The target is a B12-binding domain-containing protein from Pseudomonadota.

Target sequence: MASNVPRVVIATLGMDQHENGAIAVQRMLMESQMVTSYLGVLNTPGVVAAHAEEFEADVIGISCHSWEYLTLVPELIGLLQTRNFDCPVVIGGSIITPADAESMLAKGVDDVFDATASQDQIVNSIRDLVIRKRNA

Starting minibinder: SNIKDFFRAIYEILFPINEPLMYLLIYLKNRRKRMPEPDIILDLIIERLDRIYYFLDDILHRIRRYVFENQ

Predicted structure:
Amino acid sequence: MASNVPRVVIATLGMDQHENGAIAVQRMLMESQMVTSYLGVLNTPGVVAAHAEEFEADVIGISCHSWEYLTLVPELIGLLQTRNFDCPVVIGGSIITPADAESMLAKGVDDVFDATASQDQIVNSIRDLVIRKRNA
Amino acid sequence: SNIKDFFRAIYEILFPINEPLMYLLIYLKNRRKRMPEPDIILDLIIERLDRIYYFLDDILHRIRRYVFENQ
């Protein structure tokens, strides 16, 4: 009974050391009855992929406040595929432009949250992705 | 164009240098966080590599915008 409680990994990638947004999202998800694992900063794609599998994550959320995500998020998605761990990846952050969001979606990101995204938008998107992952 | 081809070549030379530097910095910073005692030499090494990394990352980001993502 994996229960219906969503399991979400939250992290930053690379040299991005901005934690405030990630911590706020973590609290938002916990208030919405989700179990979270926050990896903090200075994570490689390999570390995040391995942890998400070990945690049995339903969704991985990457907080993006430096440009490295443009290369590291696709790398993370590739590693998840190599590990045969089909886990939705969402990203959010103040630096994400509409053009970059479109690029990330094309590379396999499942949803993108910019600075205007509400709590309900984030929570509902993650809930939908959990359902999609568990029904696959 | 010849100009985009020039910057693409620069990107392909610099990116393979900067990515291993990132992984090294991540390793050093994580190891440093686990050390209980000050290490002035390691802190100076990390600081210098950090400046080099962010300088190169900014250049690579600008080239990426010009060559790859505005098409």

All structures here, and all verdicts on whether binding rises, falls or holds steady, are computed rather than measured.

## Trial 1: Glu69 to Trp

The first replacement is glutamate 69 to tryptophan, in the binder's second helix. The glutamate sits near another negative charge, the target's Asp100. One would expect this variant to bind about as tightly as the reference, meaning the best design so far, which for now remains the starting one.

Trp69 finds no lasting contact. The like-charge pairing is gone, but it probably costs little in the first place.

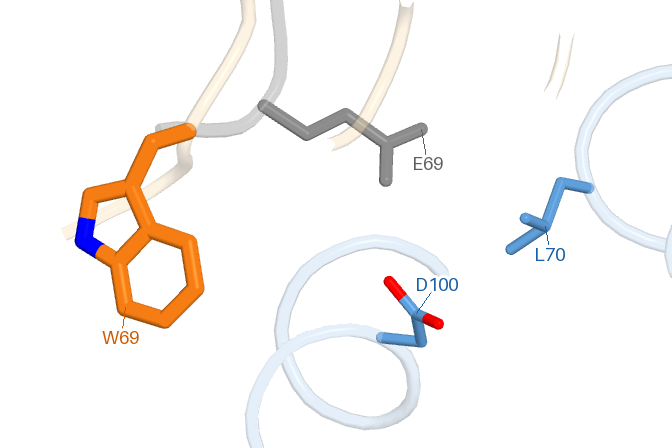
Glutamate 69 to tryptophan, with the old side chain in gray, the new one in orange and the target's Leu70 and Asp100 in blue. The close-ups each come from a single predicted structure, whose polar contacts are dashed; some don't hold up in repeat predictions, and the text doesn't count them.

## Trial 2: Asp58 to Glu

Aspartate 58 to glutamate lengthens a second-helix side chain that grazes the target's Trp67. The computed result is essentially unaltered binding, so the reference stays.

Glu58 also only grazes Trp67. The binder's Tyr54 gains a hydrogen bond to the target's Gln17, apparently to little effect.

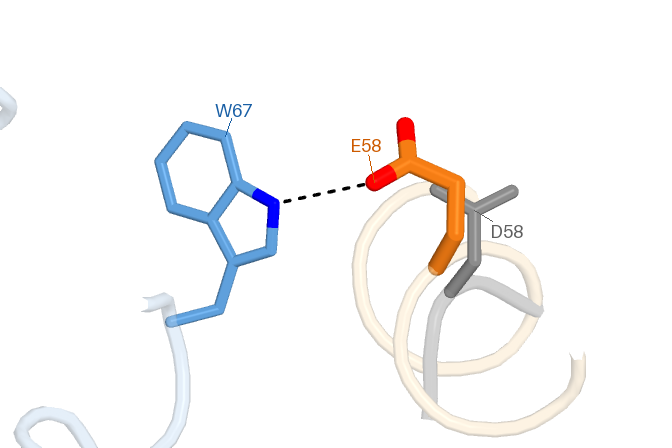
Aspartate 58 to glutamate, beside the target's Trp67.

## Trial 3: Glu69 to Asn

Glutamate 69 to asparagine swaps the acid near the target's Asp100 for a neutral amide. The predicted effect is that binding gets neither stronger nor weaker, and Glu69 stays.

Asn69 makes no stable contact, again suggesting that removing this charge buys little.

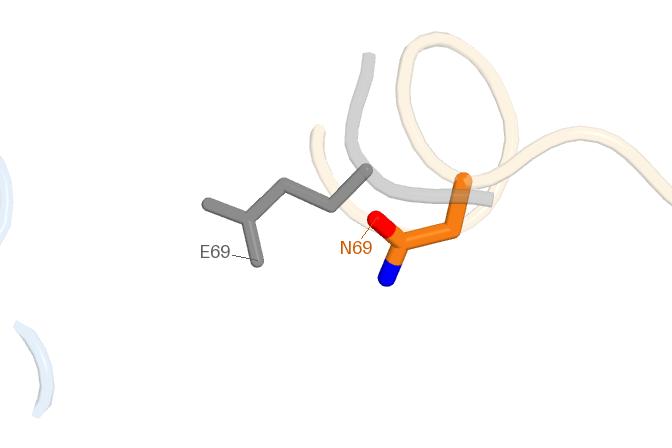
Glutamate 69 to asparagine, with the old binder overlaid on the new pose and no target residue near enough to draw.

## Trial 4: Leu25 to Phe

Leucine 25 to phenylalanine changes a first-helix residue that rests against the target's Met15. Built from the reference, this variant is predicted to be the weaker binder and is set aside.

Phe25 still meets Met15, while the binder's Met22 gains contact with the target's Gly14 and its Tyr54 hydrogen-bonds to the target's Gln17. These contacts don't explain the decline.

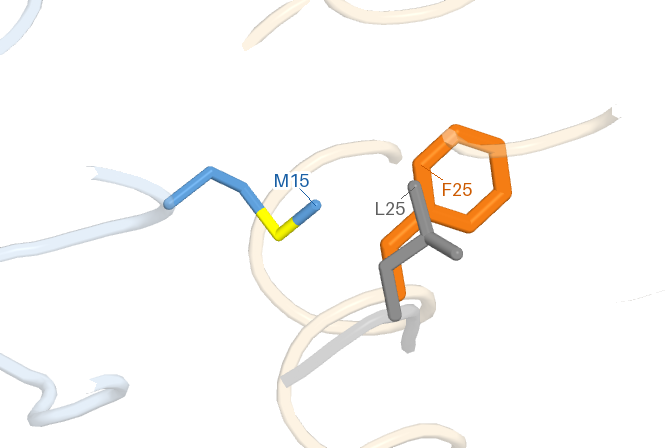
Leucine 25 to phenylalanine, beside the target's Met15.

## Trial 5: Asn30 to Glu

The binder's Asn30, in the first helix, hydrogen-bonds to the backbone of the target's Leu42. After asparagine 30 to glutamate, the binder is expected to hold on more loosely than the reference, so Asn30 stays.

Glu30 lies against Leu42 without the hydrogen bond. Longer than asparagine and lacking its amide donor, it probably cannot pair with the backbone in the same way.

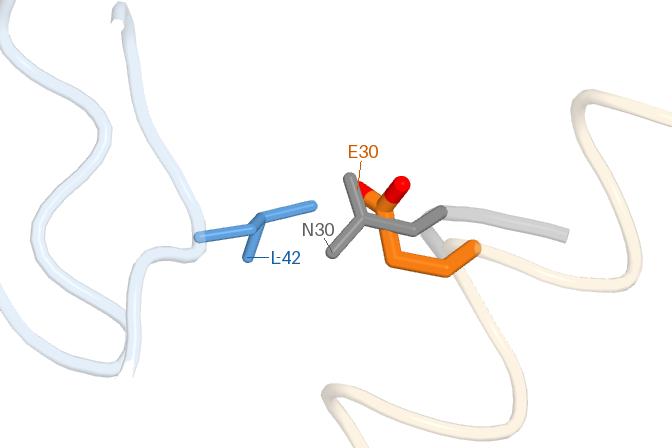
Asparagine 30 to glutamate, beside the target's Leu42.

## Trial 6: Tyr11 to Trp

Tyrosine 11 to tryptophan enlarges a first-helix ring that has no consistent contact with the target. One would expect the variant to bind about as tightly as the reference, which is retained.

Trp11 does reach the target's Trp67, but a new contact need not bring a net gain.

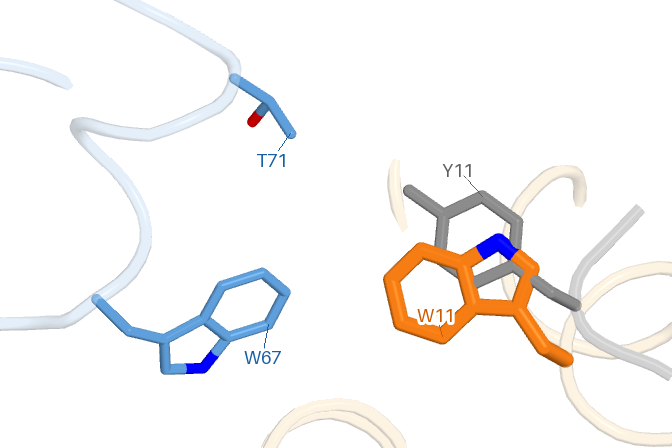
Tyrosine 11 to tryptophan, with the target's Trp67 and Thr71.

## Trial 7: Asn18 to Tyr

Asparagine 18 to tyrosine alters another first-helix residue with no regular partner on the target. Binding is computed to be tighter, and this variant becomes the reference.

Tyr18 only brushes the target's Glu68, and the binder's Tyr53 stops packing against that residue. The ring may cover surface that asparagine cannot reach, though the contacts alone don't account for the gain.

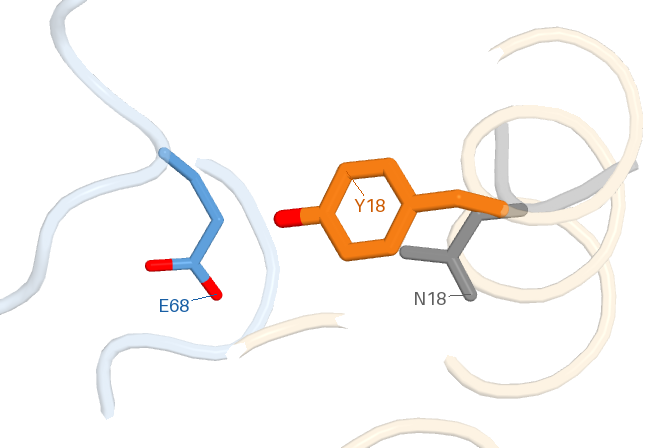
Asparagine 18 to tyrosine, beside the target's Glu68.

## Trial 8: Tyr18 to Trp

Tyrosine 18 to tryptophan enlarges the ring that now brushes the target's Glu68. The expected effect is neither stronger nor weaker binding, so Tyr18 is carried forward.

Trp18 settles against the target's Glu68 and Thr71. Perhaps either aromatic ring supplies most of what this position can offer.

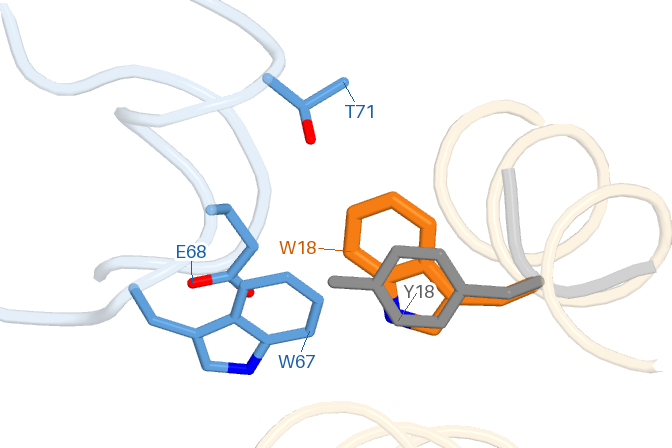
Tyrosine 18 to tryptophan, with the target's Trp67, Glu68 and Thr71.

## Trial 9: Glu69 to Asp

Glutamate 69 to aspartate shortens the acid near the target's Asp100. Built from the reference, the variant is modelled as neither a stronger nor a weaker binder and is not adopted.

Asp69 keeps a negative charge close to Asp100, so the local chemistry hardly changes.

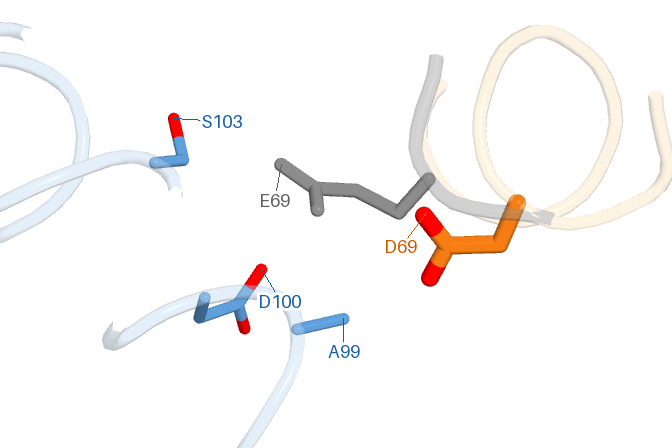
Glutamate 69 to aspartate, with the target's Ala99, Asp100 and Ser103.

## Trial 10: Glu69 to Val

Glutamate 69 to valine trades that same neighbor of the target's Asp100 for a small hydrophobic residue. Afterward, the binder is predicted to hold on about as tightly as the reference, which stands.

Val69 has no persistent target contact. With large, small, charged and neutral side chains faring alike, this position seems to contribute little.

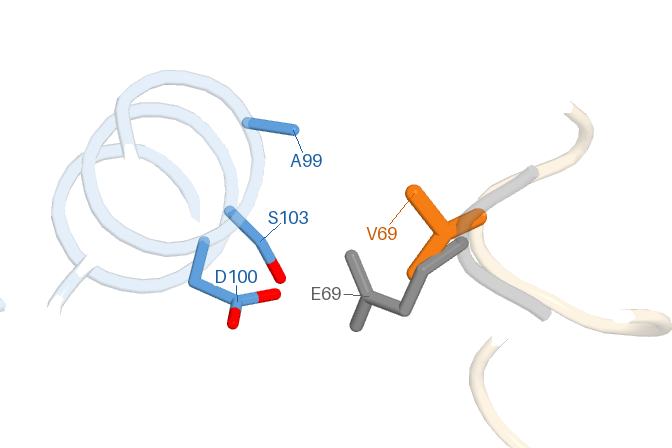
Glutamate 69 to valine, with the target's Ala99, Asp100 and Ser103.

## Trial 11: Arg64 to Tyr

Arginine 64 to tyrosine changes a second-helix residue that leans on the target's Leu70. One would expect this variant to bind more tightly, and it becomes the reference, carrying both Tyr18 and Tyr64.

Tyr64 keeps the Leu70 contact and adds the target's Trp67. A broad, rigid ring probably suits these two hydrophobic residues better than a flexible, charged chain does.

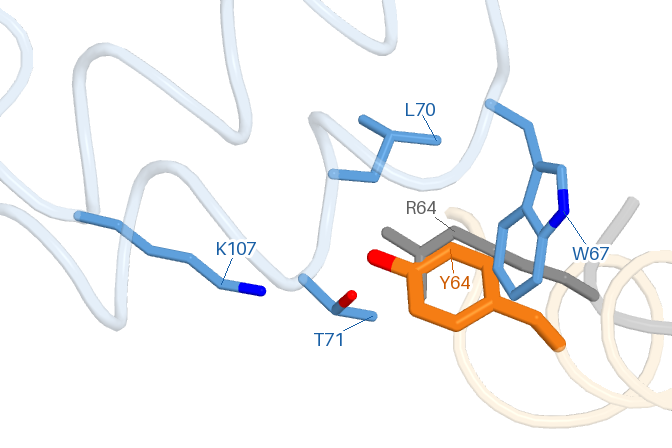
Arginine 64 to tyrosine, with the target's Trp67, Leu70, Thr71 and Lys107.

## Trial 12: Asn30 to Asp

Asparagine 30 to aspartate turns the amide that bonds to the backbone of the target's Leu42 into an acid of nearly the same size. The computed outcome is weaker binding, and the replacement is dropped.

Asp30 has no stable contact with the target. Both acids tried here lose the hydrogen bond whatever their length, which points to the amide's ability to donate one, though the added charge may also hurt.

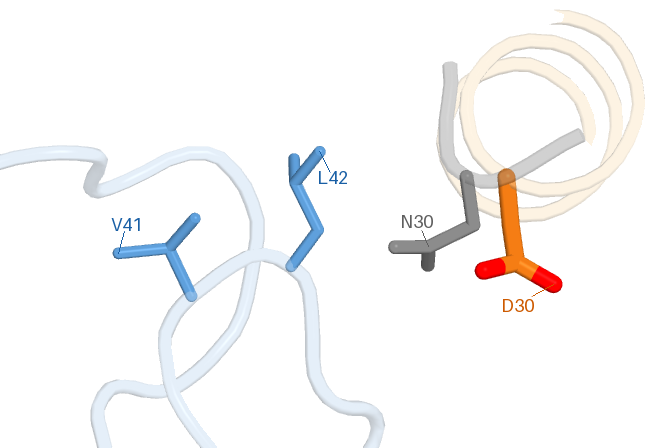
Asparagine 30 to aspartate, with the target's Val41 and Leu42.

## Trial 13: Tyr11 to Val

Tyrosine 11 to valine removes a ring that, in the current reference, lightly touches the target's Trp67 and Thr71. The predicted effect is that binding gets weaker, so Tyr11 stays.

Val11 keeps neither contact. Since tryptophan is tolerated in the earlier trial, bulk may matter here. Valine's branching next to the backbone also tends to suit helices poorly.

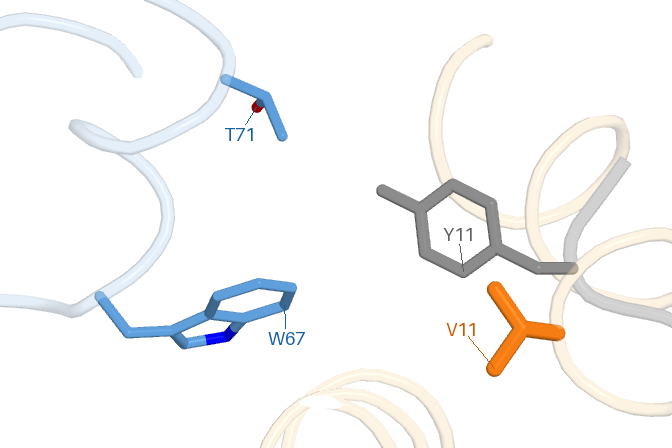
Tyrosine 11 to valine, with the target's Trp67 and Thr71.

## Trial 14: Phe15 to Tyr

Phenylalanine 15 to tyrosine adds a hydroxyl to a first-helix ring lying against the target's Thr71. Built from the reference, this variant is predicted to be the stronger binder and takes its place.

Tyr15 preserves the packing and also hydrogen-bonds to Thr71. Threonine has both a methyl and a hydroxyl group, and the gain plausibly comes from matching that mixed character.

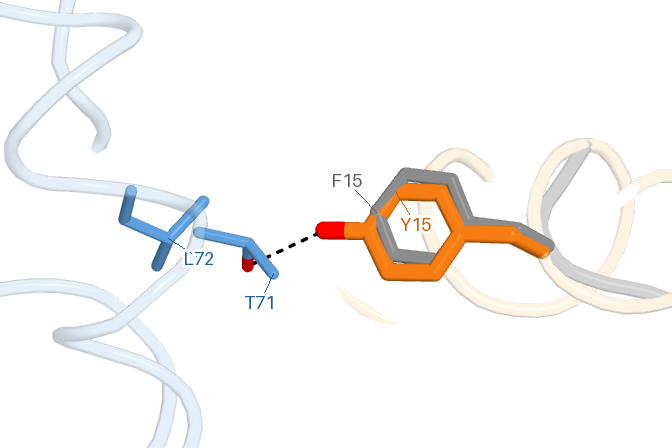
Phenylalanine 15 to tyrosine, with the target's Thr71 and Leu72.

## Trial 15: Asp50 to Ile

The binder's Asp50, in the second helix, just skims the target's Met15. After aspartate 50 to isoleucine, the binder is expected to hold on about as tightly as before, leaving the reference unchanged.

Ile50 doesn't engage the target, and the binder's Tyr54 loses its packing against Met15. Position 50 may be too peripheral for a hydrophobic side chain to help.

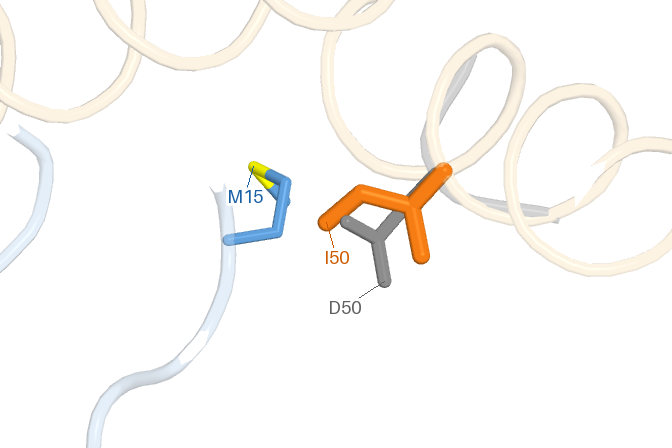
Aspartate 50 to isoleucine, with the target's Met15.

## Trial 16: Tyr54 to Trp

Tyrosine 54 to tryptophan enlarges a second-helix ring that rests on the target's Met15. One would expect this variant to bind far more weakly than the reference, and it is discarded.

Trp54 still meets Met15, but the binder's Tyr15, Tyr18 and Met22 lose their packing against the target's Thr71, Trp67 and Glu68, respectively. The binder's Glu69 also ends up near the target's Asp100 again. Such scattered changes suggest that the bigger ring shifts how the whole binder sits.

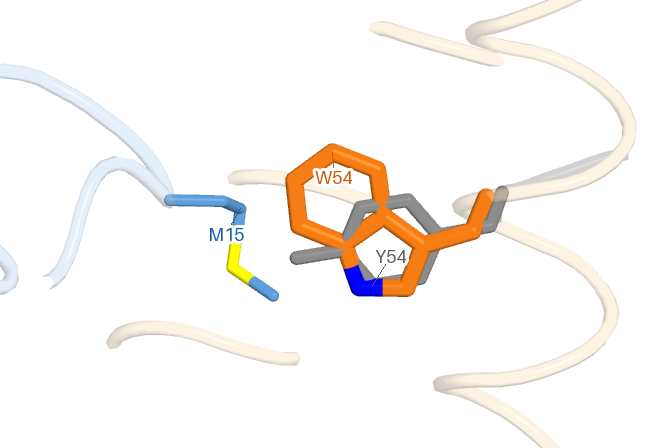
Tyrosine 54 to tryptophan, beside the target's Met15.

## Trial 17: Lys29 to Tyr

Lysine 29 to tyrosine changes a first-helix residue in contact with the target's Met15 and Leu42. Computed binding is essentially unaltered, and Lys29 stays.

Tyr29 touches the same pair. Nonpolar surface is probably what counts here, and either lysine's carbon chain or tyrosine's ring can provide it.

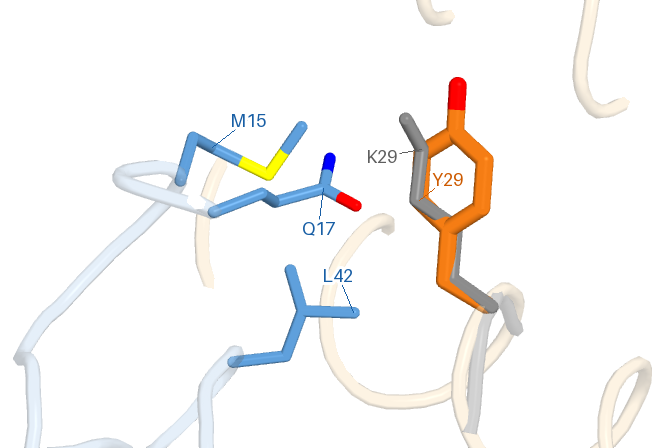
Lysine 29 to tyrosine, with the target's Met15, Gln17 and Leu42.

## Trial 18: Leu60 to His

Leucine 60 to histidine puts a polar ring where the second helix presses against the target's Trp67. The predicted effect is that binding gets much weaker, so the reference keeps Leu60.

His60 gives up Trp67 and only grazes the target's Thr71. The binder's Tyr18 and Tyr64 lose their packing on Trp67 too, its Met22 loses the target's Glu68, and its Glu69 comes near the target's Asp100. Leucine seems to support a hydrophobic cluster around Trp67 that histidine cannot hold together.

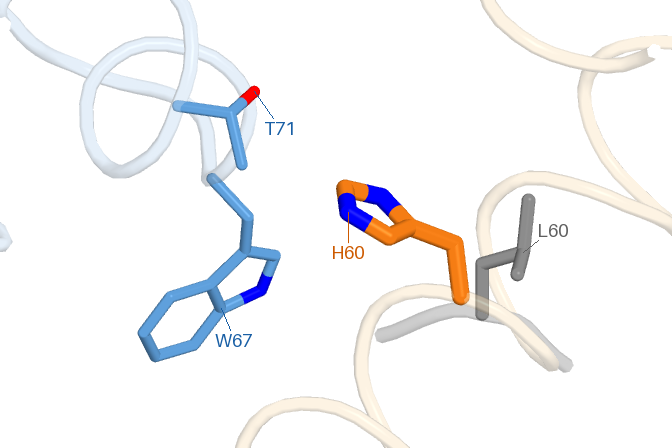
Leucine 60 to histidine, with the target's Trp67 and Thr71.

## The resulting design

The best design combines asparagine 18 to tyrosine, arginine 64 to tyrosine and phenylalanine 15 to tyrosine. It is predicted to bind far better than the starting design, and its interface is modelled with confidence.

Final sequence: SNIKDFFRAIYEILYPIYEPLMYLLIYLKNRRKRMPEPDIILDLIIERLDRIYYFLDDILHRIYRYVFENQ

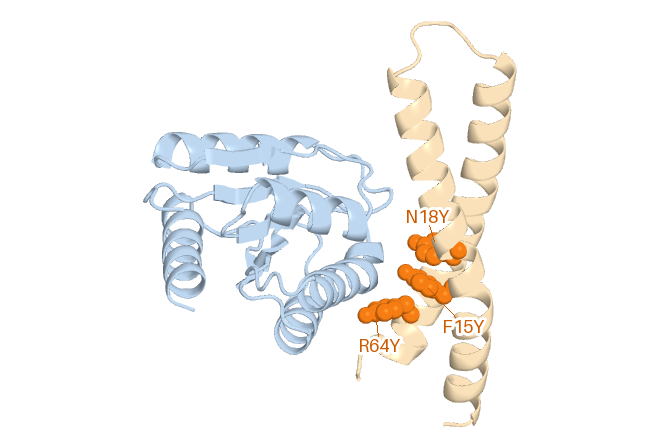
The final complex, with the target in pale blue, the binder in pale orange and the side chains that differ from the start as orange spheres.

## What this target wants

The predictions favor hydrophobic and aromatic side chains around the target's Trp67, Leu70 and Thr71. On the binder, that means leucine at 60, tyrosine at 64, a large ring at 11 and 18, and a tyrosine at 15 that both packs and hydrogen-bonds. The binder's Asp57 and His61 also contact Trp67, though no trial tests them.

Around the target's Met15 and Leu42, the predictions favor keeping the existing fit: the binder's Leu25 and Tyr54, some nonpolar surface at 29, and the amide of Asn30 for the backbone hydrogen bond. The binder's Met22, Tyr23, Ile26 and Tyr53 supply further packing, and its Arg65 forms a salt bridge with the target's Asp100, all likewise untested.

The replacements to avoid, by these predictions, are bulkier rings at binder positions 25 and 54, acids at 30, valine at 11 and histidine at 60. Those tried at 50, 58 and 69 make little difference.